# Shaping a minibinder for a bacterial methionine sulfoxide reductase

The binder covers a surface made mostly of loops on bacterial peptide-methionine (R)-S-oxide reductase, where aromatic side chains lie among charged ones. It is a helical minibinder of 80 residues. All structures and binding outcomes here come from computer prediction, not measurement.

Target sequence: MAGTDKPSIDKSTTEWKQELSPTQYRVLREHGTERPGSSPLNDEKRDGQFLCAGCGQPLYSSETKYESGSGWPSFWAPLPDAVATSTDYKLAYPRVEVHCARCEGHLGHVFEDGPQPTGLRFCMNGAAMTFVPEEEESESKTT

Starting binder: QPYYDYKKMEVEDVVTLAMDGNVKLLRNYLRYAGGDPREVAERLLRAVRRKIRRSDGDIRWMLENLELLAERVLKELLAQ

Computed backbone of the complex, before any changes:
Amino acid sequence: MAGTDKPSIDKSTTEWKQELSPTQYRVLREHGTERPGSSPLNDEKRDGQFLCAGCGQPLYSSETKYESGSGWPSFWAPLPDAVATSTDYKLAYPRVEVHCARCEGHLGHVFEDGPQPTGLRFCMNGAAMTFVPEEEESESKTT
Amino acid sequence: QPYYDYKKMEVEDVVTLAMDGNVKLLRNYLRYAGGDPREVAERLLRAVRRKIRRSDGDIRWMLENLELLAERVLKELLAQ
């Protein structure tokens, strides 16, 4: 009998708190924003991918990462179908909130002050992501 | 990129729009709001500092970042 696989992302609050660090949980599940300048991913320059820290879905390629000067990791485009959006009314003007399309974990916001080709700045909390370098980066570490 | 009439923007609106790290908006405001960029930056920073005193948590960190960005952008503009 063929079974239906439930996505592993269907987790309770308790399960999320057990699997995530306090900072990851506050960002991904409580819509927190990390302190600007605090993430080591601001300075991550290697080729690779940025994955959702909650569910492991690839979100961004290093190819779309750029220096925005904002204090947060910034990308001009996500990987296809990786993220979804909602409207955020927390501030005095509406913002476009960005979350993982798989686990719905909060990632950050997108703005229209970004570079070509999209004109967009996907302003992401580094705590919401993990970086996986390309296999070529693994070889260089052996020397 | 939205068009803004920088000379007519209220400083509190600039704080709100720039606190997400919008360096382009911040630079253009200091450059085009009218008058001496140092005086524009002083008014902006006074507004940012007022909001910092009434803020906490993530909002406070964002406003403190905006304070640093405004000082840096002003320094860059005056060096040109």

Each design adds mutations to the baseline, the best binder so far, and is compared with it. Mutations always refer to the binder.

## L17M+K24G+D58E+M62V

Does L17M+K24G+D58E+M62V sacrifice binding strength?

Prediction: Yes, modelled strength falls sharply, and no reliable pose emerges. In the baseline, binder Lys24 hydrogen-bonds to the backbone of target Asp113 and Gly114, while binder Met62 rests against target Trp72. Shortening both may remove support, though no single mutation can be blamed.

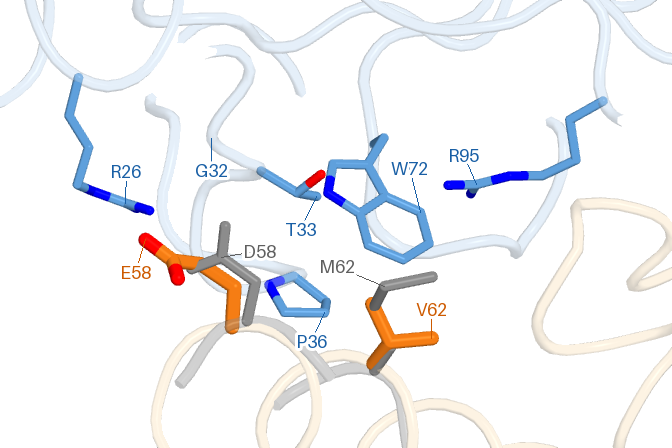
D58E and M62V overlaid on the baseline pose near target Arg26 and Trp72, with old side chains gray, new ones orange and target residues blue. The close-ups each come from a single predicted structure, whose polar contacts are dashed; the discussion ignores those that don't recur across predictions.

## T16F+V23L+D58L+W61Y

Does T16F+V23L+D58L+W61Y reduce affinity for the target?

Prediction: Yes, computed affinity drops steeply, leaving the binder's placement uncertain. Leucine cannot keep the salt bridge from binder Asp58 to target Arg26, and tyrosine may cover target Glu34 and Arg35 less well than binder Trp61.

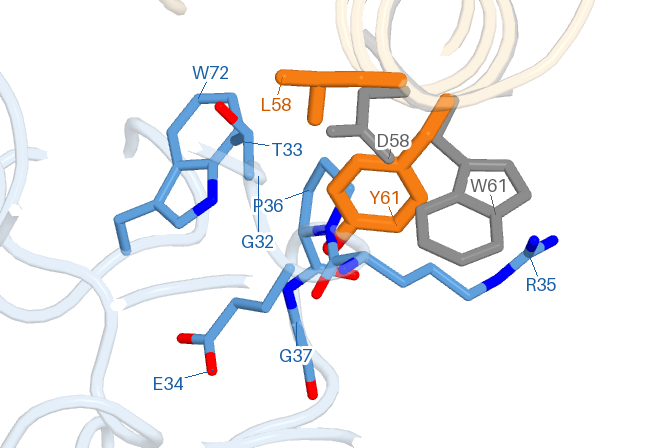
D58L and W61Y overlaid on the baseline pose beside target Thr33, Glu34 and Arg35.

## Q1N

Is Q1N a good or bad idea for binding?

Prediction: Bad idea; expected binding drops. Binder Gln1 only grazes target Glu112, and the shorter asparagine makes no lasting contact. So small a difference explains little.

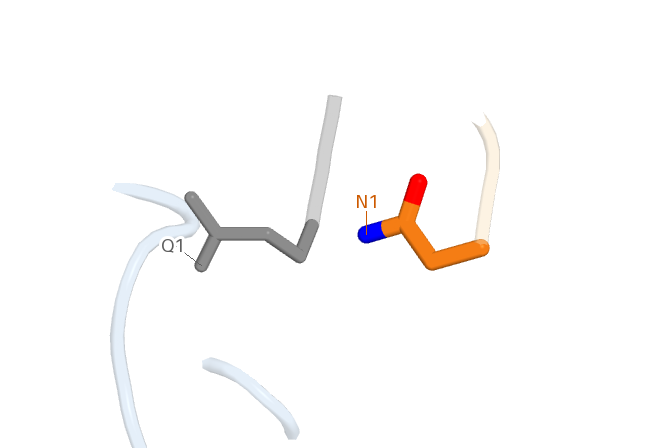
Q1N, with the old binder overlaid on the new pose.

## Q1N+D20Q+G21D+N22Y

Does Q1N+D20Q+G21D+N22Y cost binding strength?

Prediction: Yes, the predicted cost is large, with no dependable pose. Binder Asp20 ordinarily forms a salt bridge with target Arg95, and binder Asn22 hydrogen-bonds to target Asp113. Rewriting this binder loop probably disrupts both pairings.

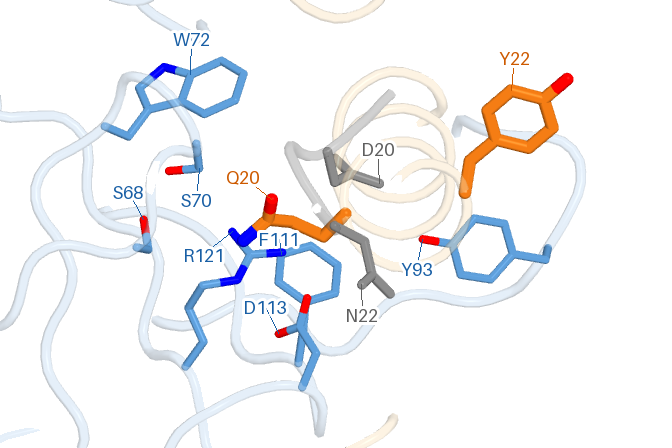
D20Q and N22Y overlaid on the baseline pose near target Tyr93, Phe111 and Asp113.

## D20Y+G21S+K24N

Does D20Y+G21S+K24N lower affinity?

Prediction: Yes, modelled affinity is far lower, and the binder finds no clear placement. Tyrosine removes the charge facing target Arg95, while asparagine may be too short to reach the target backbone at Asp113 and Gly114.

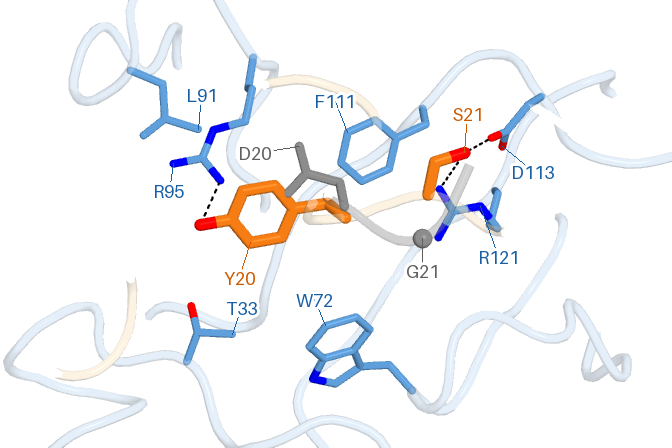
D20Y and G21S with target Trp72, Arg95, Phe111 and Arg121.

## Q1K

What about Q1K: good or bad for binding?

Prediction: Bad; computed binding weakens greatly. Lysine, like glutamine, merely brushes target Glu112 despite their opposite charges. The contacts do not explain the loss.

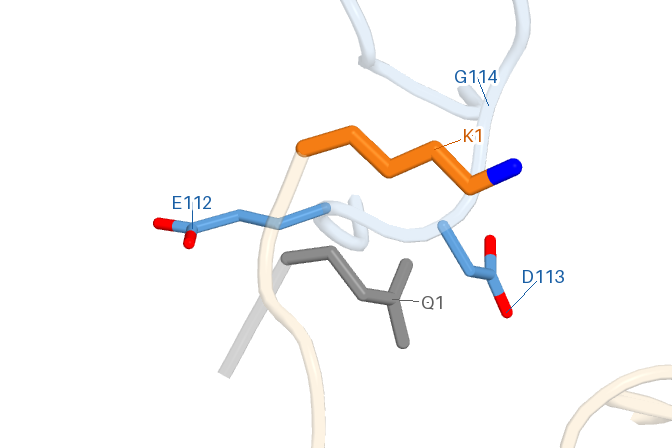
Q1K beside target Glu112, Asp113 and Gly114.

## P2D+M19Q+D20S+W61L

Does P2D+M19Q+D20S+W61L give up binding strength?

Prediction: Yes, much of the predicted strength goes. Binder Ser20 keeps contacts with target Tyr93, Phe111 and Arg121 but loses the Arg95 salt bridge, suggesting that the charge matters. Binder Leu61 retains target Arg35 but not Glu34, and binder Lys24 loses its bond to target Asp113. New packing of binder Ile59 and Met62 against target Leu91 apparently cannot compensate.

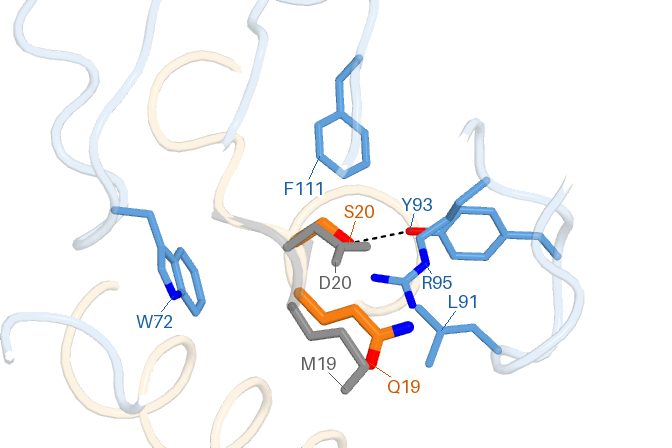
D20S and M19Q with target Leu91, Tyr93, Arg95 and Phe111.

## D20I

Does D20I reduce affinity?

Prediction: Yes, expected affinity plunges, and no trustworthy pose remains. This mutation isolates binder Asp20. Isoleucine's nonpolar side chain can neither pair with target Arg95 nor hydrogen-bond to Tyr93, which likely explains the loss.

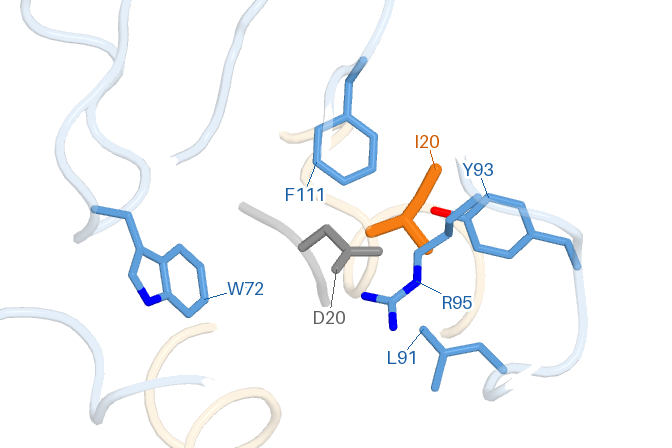
D20I overlaid on the baseline pose among target Tyr93, Arg95 and Phe111.

## L17I

Is L17I a good or bad move for binding?

Prediction: Neither, really; modelled binding holds about steady. Both hydrophobic side chains lie against target Tyr93 from the binder's first helix, so either shape seems acceptable. The starting design remains the baseline.

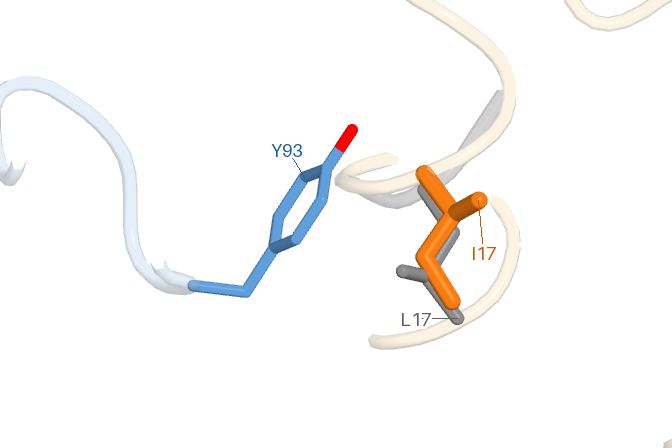
L17I beside target Tyr93.

## Q1M+L30F+D58E

Does Q1M+L30F+D58E sacrifice binding strength?

Prediction: No, predicted strength improves, and this becomes the baseline. Binder Met1 gains a backbone-to-backbone hydrogen bond with target Glu112. In the binder's fourth helix, the longer Glu58 preserves the salt bridge to target Arg26 and the contacts with Gly32 and Thr33. Binder Phe30 makes no stable target contact, and binder Met19 loses its packing against target Leu91. The credit cannot be divided among the mutations.

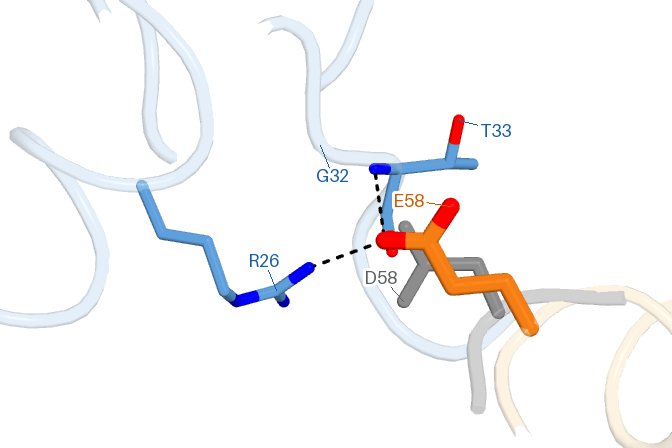
D58E with target Arg26, Gly32 and Thr33.

## P2T+N22I+R72K

Does P2T+N22I+R72K weaken affinity?

Prediction: Yes, computed affinity falls heavily, with no settled pose. Isoleucine cannot reproduce binder Asn22's side-chain hydrogen bond to target Asp113. Replacing binder Pro2, which rests on target Glu112, may also contribute.

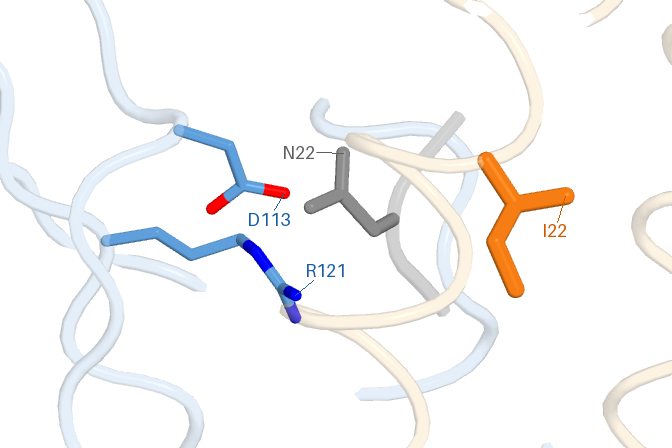
N22I overlaid on the baseline pose near target Asp113 and Arg121.

## E12D+T16E+D56E+L69I

And E12D+T16E+D56E+L69I: good idea or bad?

Prediction: Good idea; expected affinity rises, and all four mutations join the baseline. Binder Glu16 lies against target Ala92 as well as Tyr93, and binder Ile69 turns a glancing touch on target Ser70 into packing. Binder positions 12 and 56 still lack steady target contacts, so the added packing is a plausible cause.

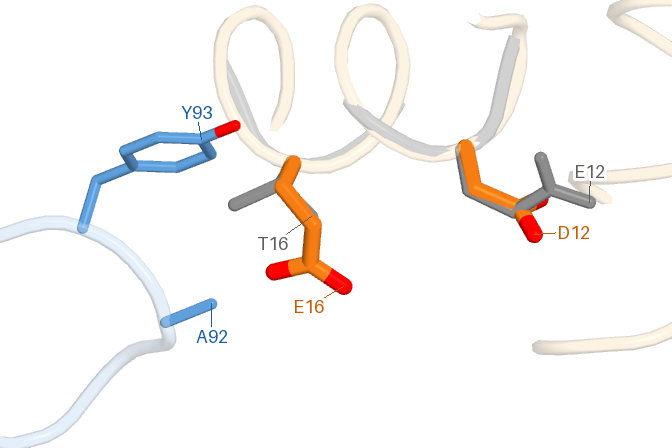
T16E and E12D with target Ala92 and Tyr93.

## M1Q+V23I+E58D

Does M1Q+V23I+E58D cost binding strength?

Prediction: Yes, the modelled loss is large. Binder Asp58 still pairs with target Arg26 but loses the Gly32 packing and Lys90 salt bridge that glutamate makes in this baseline, suggesting that reach matters. Binder Ile23 still meets target Gly69, while binder positions 1 and 24 lose hydrogen bonds to target Glu112 and Gly114, respectively.

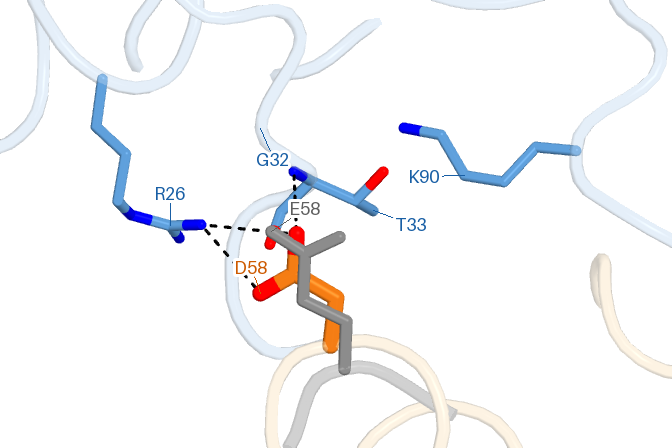
E58D with target Arg26, Gly32, Thr33 and Lys90.

## M1Q+P2N+I69M

Does M1Q+P2N+I69M reduce affinity?

Prediction: Yes, computed affinity decreases. The binder's first two residues largely let go of target Glu112 and Asp113, and binder Met69 only skims target Gly69 and Ser70. Loosening at either site could be responsible.

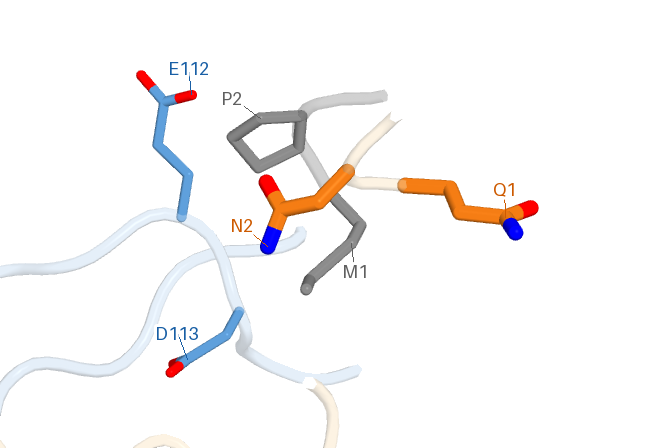
M1Q and P2N beside target Glu112 and Asp113.

## P2S+L17W+G21Y+N22V

Is P2S+L17W+G21Y+N22V good or bad for binding?

Prediction: Bad; expected binding is far weaker, and the pose is unresolved. Binder Gly21 sits close to target Ser70, Trp72 and Arg121, where tyrosine may not fit. Valine also lacks the amide that bonds to target Asp113.

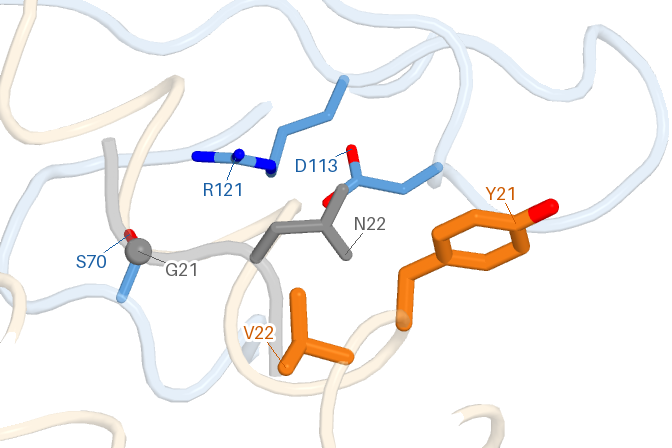
G21Y and N22V overlaid on the baseline pose near target Ser70, Asp113 and Arg121.

## D13I+E58N+E64D

Does D13I+E58N+E64D give up binding strength?

Prediction: Yes, predicted strength drops sharply. Neutral binder Asn58 loses the salt bridges to target Arg26 and Lys90 and scarcely reaches Thr33. At target Tyr93, binder Ile13 replaces a hydrogen bond with packing, and binder Glu16 slips away. Both sites probably contribute.

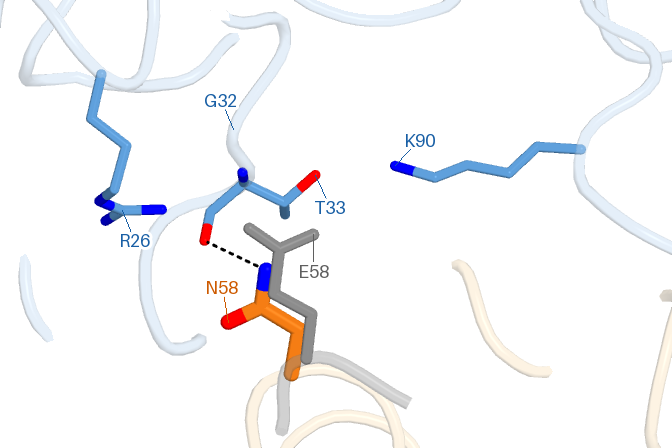
E58N with target Arg26, Thr33 and Lys90.

## M1Q+R54E+R60K+L66V

Does M1Q+R54E+R60K+L66V lower affinity?

Prediction: No, modelled affinity seems steady, and the baseline stays. Binder positions 54, 60 and 66 have no lasting target contacts before or after. Binder Gln1 loses the backbone bond to target Glu112, so that bond is perhaps dispensable, unless the other mutations compensate.

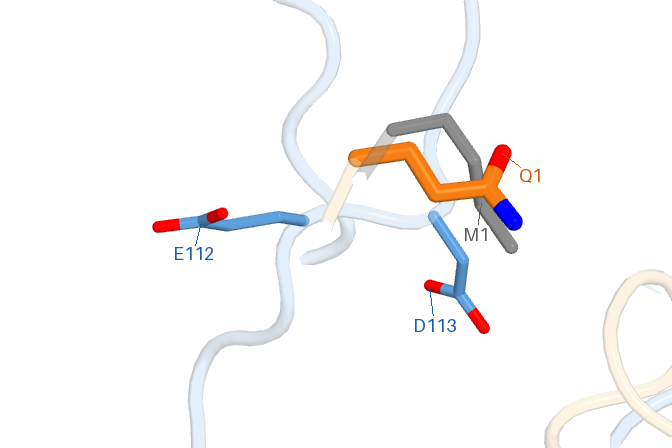
M1Q beside target Glu112 and Asp113.

## M19L

How about M19L: good idea or bad?

Prediction: Good idea; computed affinity rises, and Leu19 enters the baseline. Methionine at this spot in the binder's first helix grazes target Trp72, while leucine also brushes target Leu91. Its branched shape may suit this hydrophobic patch, though such light contacts explain the gain only weakly.

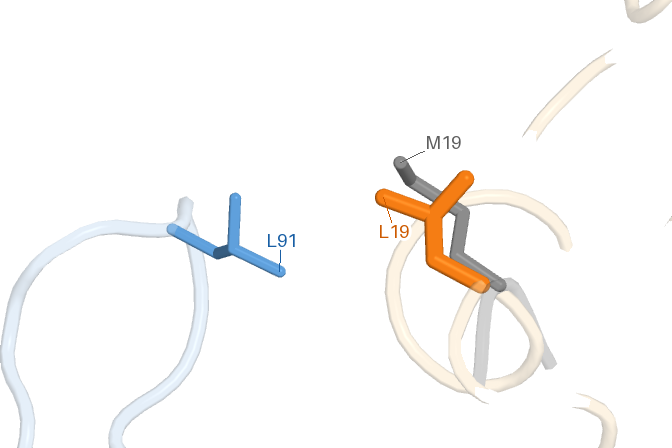
M19L beside target Leu91.

## E58F

Does E58F sacrifice binding strength?

Prediction: Yes, predicted strength falls a long way. Phenylalanine loses the salt bridge to target Arg26 and the contacts with Gly32 and Thr33, and binder Asp13 loses its bond to target Tyr93. This lone mutation supports a preference for an acid at binder position 58.

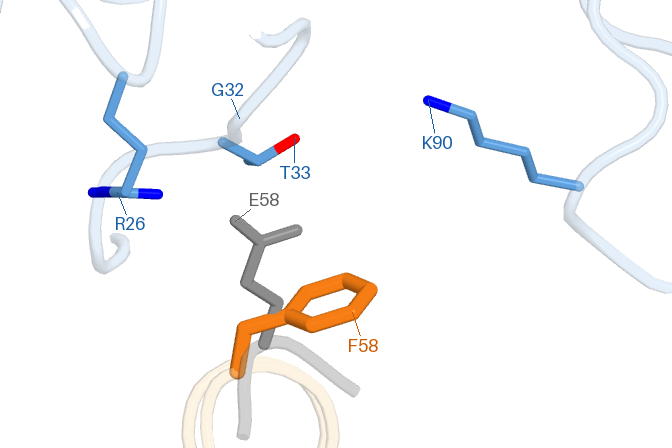
E58F with target Arg26, Gly32, Thr33 and Lys90.

## What does this target want from a binder?

The best design carries Q1M+E12D+T16E+M19L+L30F+D56E+D58E+L69I. It is predicted to bind far better than the start, with a confidently modelled interface.

Final binder: MPYYDYKKMEVDDVVELALDGNVKLLRNYFRYAGGDPREVAERLLRAVRRKIRRSEGEIRWMLENLELIAERVLKELLAQ

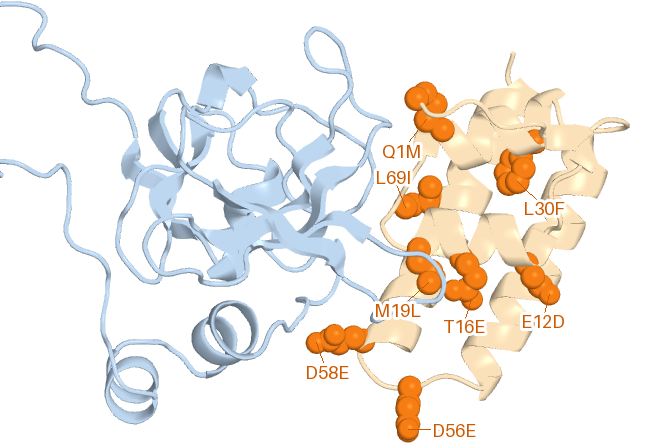
The whole final complex, with the target pale blue, the binder pale orange and side chains that differ from the start as orange spheres.

The predictions favor two acidic anchors on the binder: Asp20 facing target Arg95, and Glu58 facing target Arg26 and the Thr33 backbone. Every design that removes either charge fares far worse. Aspartate also forms the salt bridge at position 58, and glutamate's apparent advantage is never tested alone.

They also favor keeping the binder's small Gly21 and its hydrogen-bonding Asn22 and Lys24, the latter two facing the target loop around Asp113. Large side chains appear to suit the binder's fourth helix, where Trp61 covers target Glu34 and Arg35, and Met62 meets target Trp72. The evidence for these positions comes from combined mutations.

Around target Tyr93, the favored binder offers a hydrogen bond from Asp13 and packing from Glu16 and either leucine or isoleucine at 17. Leucine is preferred to methionine at binder position 19, and binder Ile69 adds packing against target Ser70. The predictions argue against neutralizing either anchor, crowding the loop around binder Gly21, stripping its neighbors of hydrogen bonds, or placing lysine or asparagine at the binder's first position.